Fitting a nanobody to a Salinarimonas soli response regulator

How can one binder satisfy a strand whose backbone wants hydrogen bonds, a greasy helical surface, and a scattering of charged side chains? That is the problem posed by this face of our target, a response regulator from Salinarimonas soli. Nothing here has been made or tested; structures and outcomes alike are computed.

The target: MTVTVLFVEDDPDLRDVIAYELDLAGFKVLTAGTGEEALEILRERPGAVDWLFTDIRLPGLIDGWRVADEFRFTYPLRPVIFATGAAQERSRDMIESLFMRKPYRASEIVSAFHVLREGWFSCGDDVEALRHIKQRPLGPKLSWAPPGEEPAVAGWKA

The starting nanobody: QVQLQESGGGSVQAGGSLRLSCVASGSTSGIVDMDWYRQAPGKQRELVAGISRSGSTTYGDFVKGRFTISRDNAKNTVYLQMDSLKPEDTAVYYCAALEELIPGLSLGYWGHGTQVTVSS

Co-folded model of the target and the binder:
């Protein structure tokens, strides 16, 4: 099953490079350059986005936290990954959240996404923490799973 | 899974000092950053101080040298020494941590908070 990621990134060159690398890695990627565009995609394509990957700071009035609020309100079982450059950006919510710390390379994103996807469909020692994330709501109190499938639980490679 | 517990809050007169502690328990080997935030009633939560595993520190602008963050990696504990306290420092202080799951990808955790009250 192909995971569809909504990737929200305001730098068009970085947006294109990361989207290309994720596509080569077997992810379907929808992109937005602003929080407003991201909200439009979520509204126009209900159910189509499996994962949200968003910068916290975005141009305009809609930041990554607001995009995540909309996404989690409708799909409380679907993961959100925030890209963050500074500790102050992380201060809004007091719930456990996934962060990709800036600066990052495309290879780091691809590696992280492979591990996250394998945690949905297989298991290992390093994914034990990721199973905790999948079981801990990032919004309403509910466990999450990929659309139409329960996460696989198996051993992890060392 | 990491659990964070703050302690050391309380009431003090302006000019006084307090030392906050935050103990991390559970699977703590992956913790890379530990931070203190604060939130006063009606205000947004703000960074007070942060410290990396290697000891690199950051401070919020309002600190002005009055607070010092430190870390004891053997005890999985971060401390916030708060000196020259002002009534404006009255807030709930929260401990937070980042656990690096794999290079670049981290999970953030929060404590429950401890009240600091500074009277004039």
């Amino acid at each position: 099953m192909t995971v569809t990621v909504l990737f929200v990134e305001d730098d068009p060159d970085l947006r294109d490079v990361i989207a290309y690398e994720l596509d080569l890695a077997g992810f379907k990627v929808l992109t937005a350059g602003t929080g407003e565009e991201a909200l439009e995609i979520l509204r126009e394509r209900p159910g189509a986005v499996d994962w949200l990957f968003t910068d916290i700071r975005l141009p305009g009035l809609i930041d990554g936290w607001r995009v995540a609020d909309e996404f989690r309100f409708t799909y409380p079982l679907r993961p959100v990954i925030f890209a963050t450059g500074a500790a102050q950006e992380r201060s809004r919510d007091m719930i456990e959240s996934l962060f990709m710390r800036k600066p990052y390379r495309a290879s780091e994103i691809v590696s992280a996404f492979h591990v996250l996807r394998e945690g949905w469909f297989s298991c290992g020692d390093d994914v034990e923490a990721l199973r905790h994330i999948k079981q801990r709501p990032l919004g309403p109190k509910l466990s999450w799973a990929p659309p139409g499938e329960e996460p696989a639980v198996a051993g992890w490679k060392a | 899974q990491v659990q964070l517990q703050e302690s050391g809050g309380g009431s003090v007169q302006a000019g006084g000092s307090l030392r906050l502690s935050c103990v991390a328990s559970g699977s703590t080997s992956g913790i890379v950053d530990m931070d203190w935030y604060r939130q006063a009633p009606g205000k947004q939560r703000e960074l007070v101080a942060g410290i990396s595993r290697s000891g690199s520190t950051t401070y919020g602008d309002f600190v002005k040298g009055r607070f010092t963050i430190s870390r004891d990696n053997a005890k999985n504990t971060v401390y916030l020494q708060m000196d020259s306290l002002k009534p404006e420092d009255t807030a709930v202080y929260y401990c937070a941590a980042l656990e690096e799951l794999i290079p670049g990808l981290s999970l953030g955790y929060w404590g429950h908070g401890t009240q600091v009250t500074v009277s004039s």

Numbering runs sequentially along each chain, without an antibody scheme. Mutations are always the binder's. Each candidate is built on the template, our best design so far, and replaces it only by improving on it.

Problem. Binder G108, in CDR3, pairs backbones with target S97. Is G108S predicted to leave the target bound more firmly?

Solution. Yes, more firmly, and this becomes the template. Serine keeps the pairing, adds hydrogen bonds to target D93 and the backbone of I95 and S97, and meets F99. Its small hydroxyl seems well suited to this polar niche.

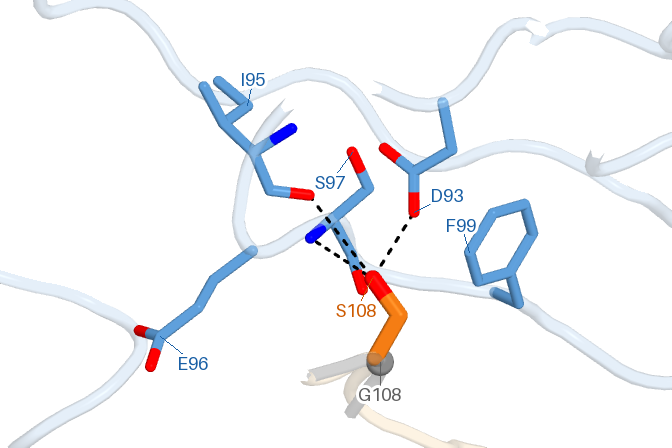
G108S among target D93, I95, S97 and F99, with the old side chain gray, the new orange and target residues blue. Only one of the repeated predictions is pictured each time, with dashes for its possible hydrogen bonds; only those that persist from model to model count as bonds in the text.

Problem. Binder G104, in CDR3, forms a backbone hydrogen bond with target R101. Does G104S cost us any predicted binding?

Solution. Yes, a great deal: no reliable pose emerges. The loop may need glycine's flexibility or lack of bulk here.

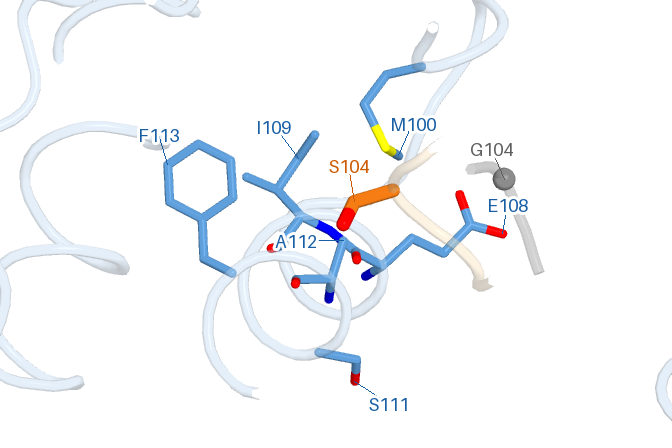
G104S overlaid near target M100, E108 and A112.

Problem. Binder S54, in CDR2, has no lasting contact, while S106 pairs backbones with target F99. Are S54K and S106T together deleterious to modelled binding?

Solution. No, they are about neutral. Lysine finds no partner, and threonine keeps the pairing while adding a hydrogen bond to the same backbone, without evident benefit.

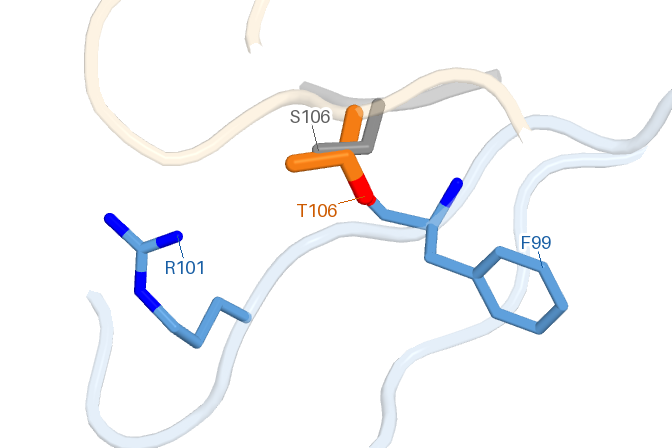
S106T beside target F99 and R101.

Problem. In CDR3, binder L101 rests against target L130 and K134, and L105 against target L98, M100 and A112. How would predicted binding shift with L101K and L105Y?

Solution. It would likely weaken sharply, with no dependable pose. Both mutations bring polar groups to largely greasy contacts, so either could be responsible.

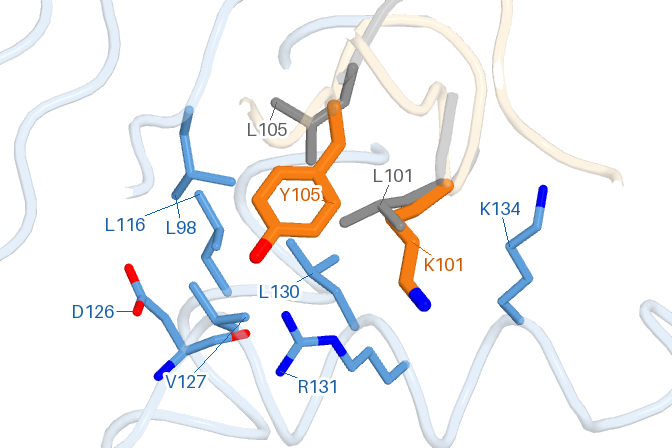
L101K and L105Y overlaid near target L98, L116, L130 and K134.

Problem. Binder D35, in CDR1, forms a salt bridge with target R90, and binder L98 lies against target R90 and F99. Do D35M and L98D give a firmer predicted grip?

Solution. No, a far weaker one, and the placement becomes uncertain. Removing the salt bridge and putting a charge beside an aromatic ring are both plausible causes.

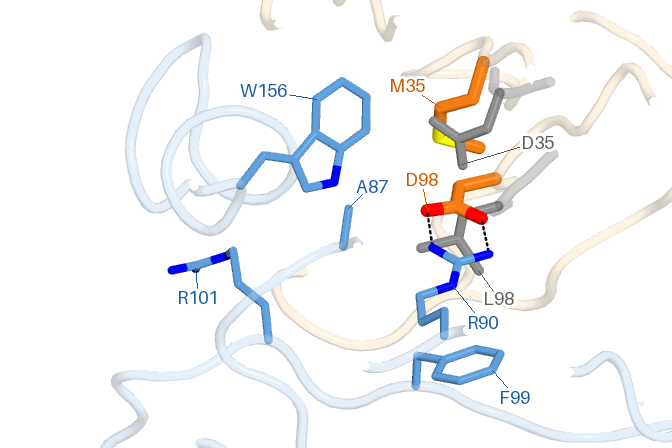
D35M and L98D near target R90, F99 and R101.

Problem. Binder L101 meets target L130 and K134, and Y109 leans on target E96. Do L101F and Y109R cost anything in computed binding?

Solution. Yes, heavily; no convincing complex forms. Phenylalanine may be too bulky, but we cannot separate its effect from the arginine's.

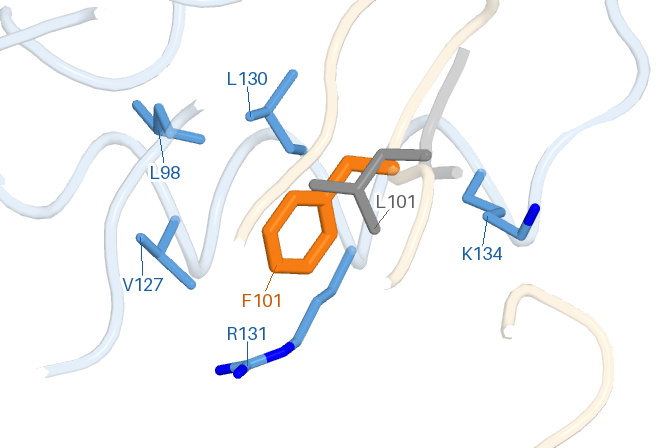
L101F overlaid near target V127, L130 and K134.

Problem. Binder E99, in CDR3, only grazes target K134. Is E99D predicted to be deleterious?

Solution. Yes, severely, leaving no trustworthy pose. So faint a contact does not explain this; perhaps the shorter side chain disturbs the loop's shape.

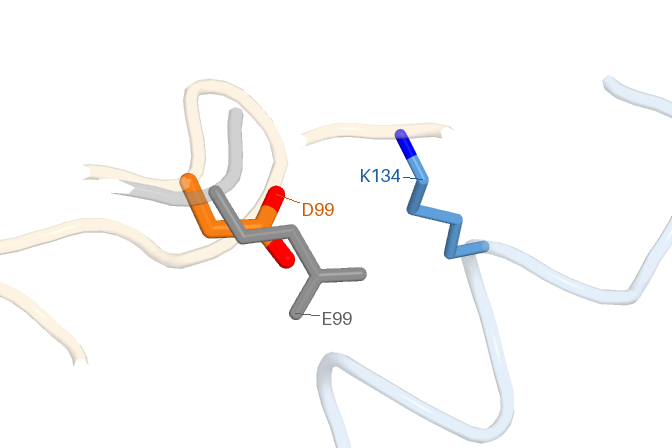
E99D overlaid near target K134.

Problem. Binder S29, in CDR1, has no steady partner, while S108 hydrogen-bonds to target D93, I95 and S97. How would modelled binding shift with S29D and S108R?

Solution. It would likely weaken greatly. Aspartate stays uninvolved. Arginine keeps the backbone pairing and the contact with target F99, but serine's extra hydrogen bonds vanish and the binder moves. Crowding at 108 is the likelier cause.

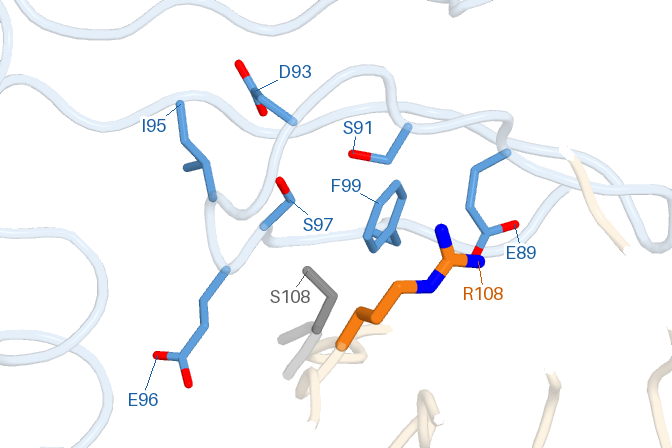
S108R among target D93, I95, S97 and F99.

Problem. Return to binder L101, against target L130 and K134. Does L101R alone hold the target more firmly in the prediction?

Solution. No, far less firmly, without a credible pose. Repulsion from target K134 may contribute, but since the phenylalanine candidate also fares badly, leucine's size and shape may matter too.

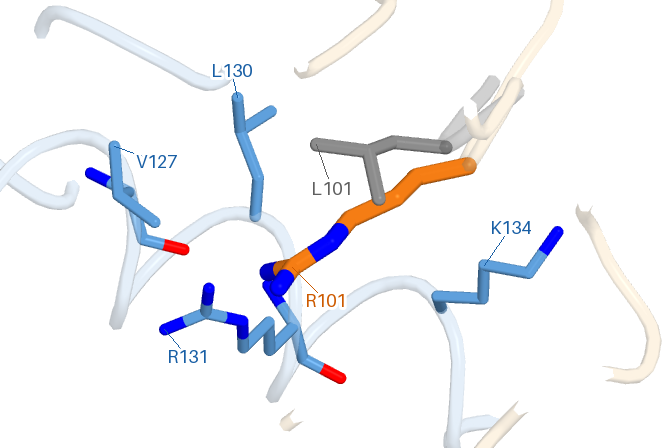
L101R overlaid near target L130, R131 and K134.

Problem. Binder R53, in CDR2, makes no consistent contact, while S108 bonds to target D93 and the nearby backbone. Do R53S and S108L cost predicted binding?

Solution. Yes, binding is lost, though less drastically. Position 53 stays idle. Leucine reaches target R90 and F99 and keeps the backbone pairing, but the pose shifts. Greasy contact apparently cannot replace the hydroxyl's bonds.

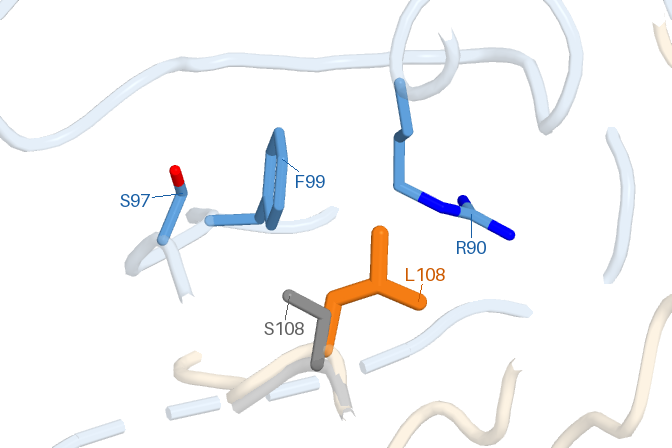
S108L beside target R90, S97 and F99.

Problem. Binder S54 has no regular hold on the target. Is S54G deleterious to computed binding?

Solution. No, it is about neutral. Glycine makes no steady contact either, so this position probably contributes little.

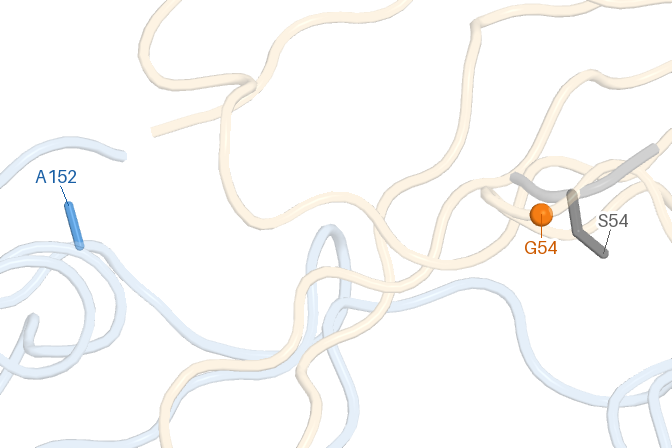
S54G near target A152.

Problem. Binder V32, in CDR1, brushes target R101, and L105 nestles against target L98, M100 and A112. How would predicted binding shift with V32Q and L105F?

Solution. It would probably not shift. Glutamine finds no steady partner, while phenylalanine keeps leucine's contacts and adds target I81. The patch seems to accept a nonpolar ring without rewarding it.

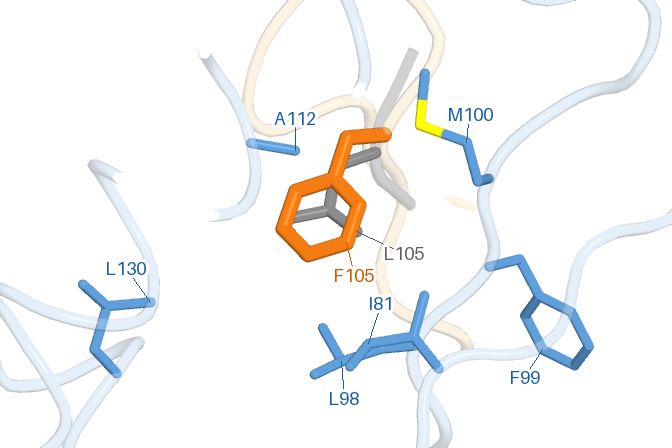
L105F among target I81, L98, M100 and A112.

Problem. Binder S106 pairs backbones with target F99, and Y109 lies against target E96. Do S106A and Y109S leave the target more firmly bound in the model?

Solution. Yes, more firmly, and both enter the template. Alanine keeps the pairing and settles against target R101, while serine at 109 hardly reaches E96. Binder V32 and L98 also close on R101, whose salt bridge passes from binder D33 to E100. A snugger fit around that arginine may explain the gain, though this candidate cannot apportion credit.

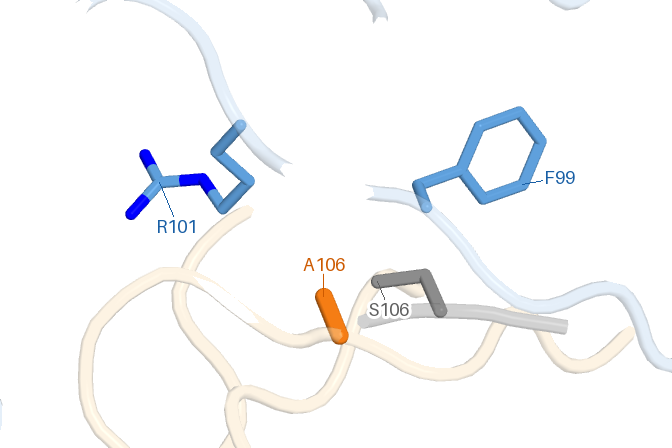
S106A beside target F99 and R101.

Problem. Binder D35 pairs its charge with target R90, and Y59, in CDR2, skims target Q88. Do D35I and Y59Q cost any predicted binding?

Solution. Yes, a lot, and no reliable pose remains. Both candidates lacking D35 fare badly, which points to its salt bridge, although each carries a second mutation.

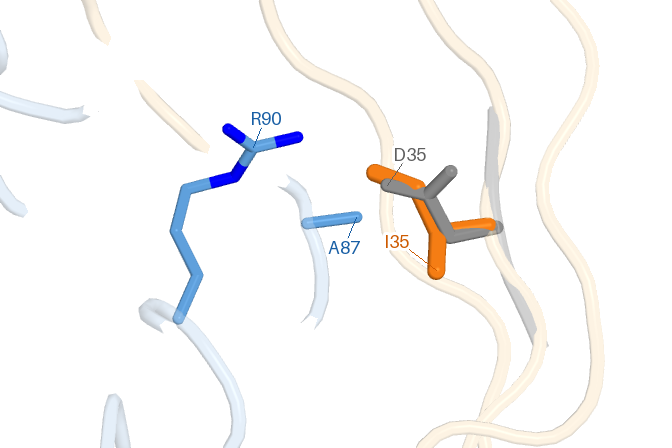
D35I overlaid near target A87 and R90.

Problem. Neither binder S29 nor R53 steadily engages the target. Are S29D and R53K predicted to be deleterious?

Solution. No, they are roughly neutral, and neither gains a contact. This strengthens the suspicion that S108R causes the loss in its earlier pairing with S29D.

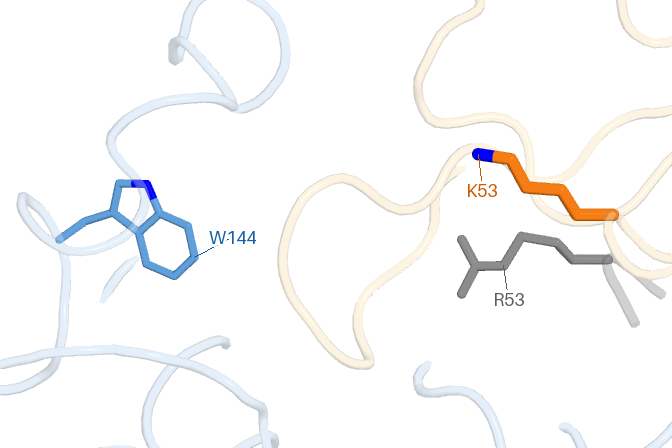
R53K near target W144.

Problem. Binder S27, in CDR1, lacks a steady target contact. How would modelled binding shift with S27I?

Solution. It would probably stay about level. Isoleucine is also out of reach, and the small rearrangements elsewhere seem to matter little.

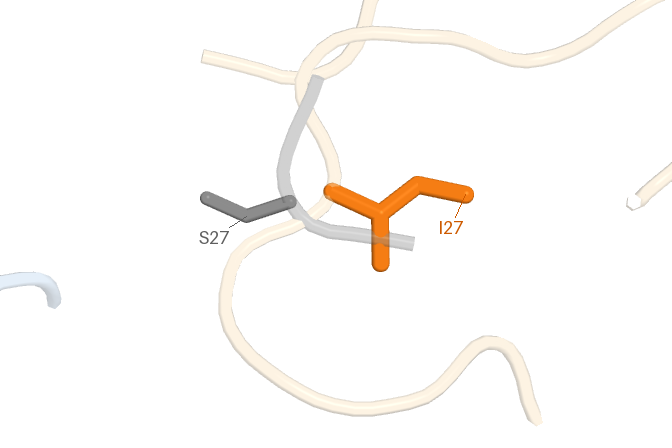
S27I, with no target residue close enough to draw.

Problem. Binder A106 pairs backbones with target F99 and touches target R101. Does the reversion A106S give firmer predicted binding?

Solution. No, weaker. The pairing survives, but the contact with R101 goes, as does binder E100's salt bridge to it, which D33 takes over. This isolates a benefit from alanine, whose methyl group probably suits the arginine's hydrocarbon stem better than a hydroxyl does.

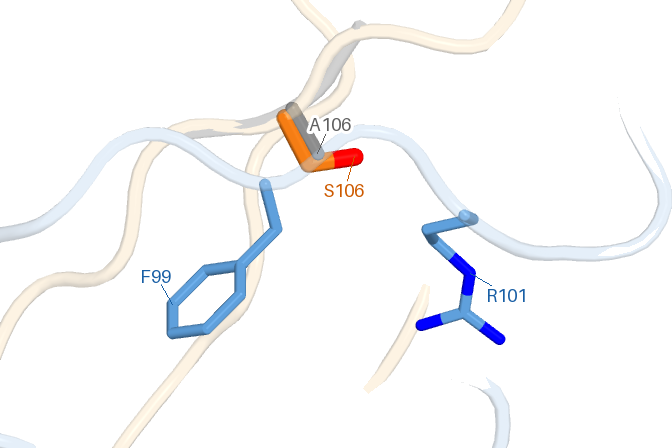
A106S beside target F99 and R101.

The best design carries S106A, G108S and Y109S, and is predicted to bind better than the start, with a confidently modelled interface.

Its sequence: QVQLQESGGGSVQAGGSLRLSCVASGSTSGIVDMDWYRQAPGKQRELVAGISRSGSTTYGDFVKGRFTISRDNAKNTVYLQMDSLKPEDTAVYYCAALEELIPGLALSSWGHGTQVTVSS

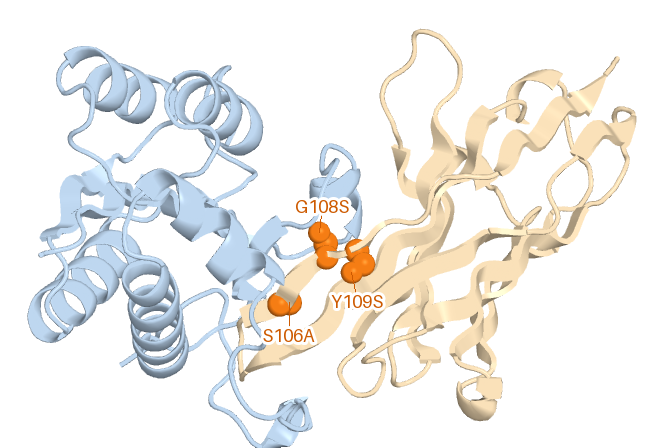
The whole final complex, target pale blue and binder pale orange, with side chains that differ from the start as orange spheres.

So what does this target want? The predictions favor a CDR3 that pairs with the target strand from S97 to R101 through small binder residues: glycine at 104, alanine at 106, and serine at 108, whose hydroxyl can reach target D93. They favor nonpolar side chains at binder 102 and 105 against the target helix bearing A112, V115 and L116, and leucine at binder 98 against target F99. Acidic binder residues D33 and D35 answer target R90, and E100 answers target R101, while framework Y37, R45, L47 and W110 cover the target stretch from A87 to I95.

The predictions also favor keeping binder E99 and L101, although neither is among the final design's main contacts. Avoid bulk at 108, a side chain at 104 and, more tentatively, the loss of aspartate at 35. Expect little from binder positions 27, 29, 53 and 54, which never gain a steady hold on the target.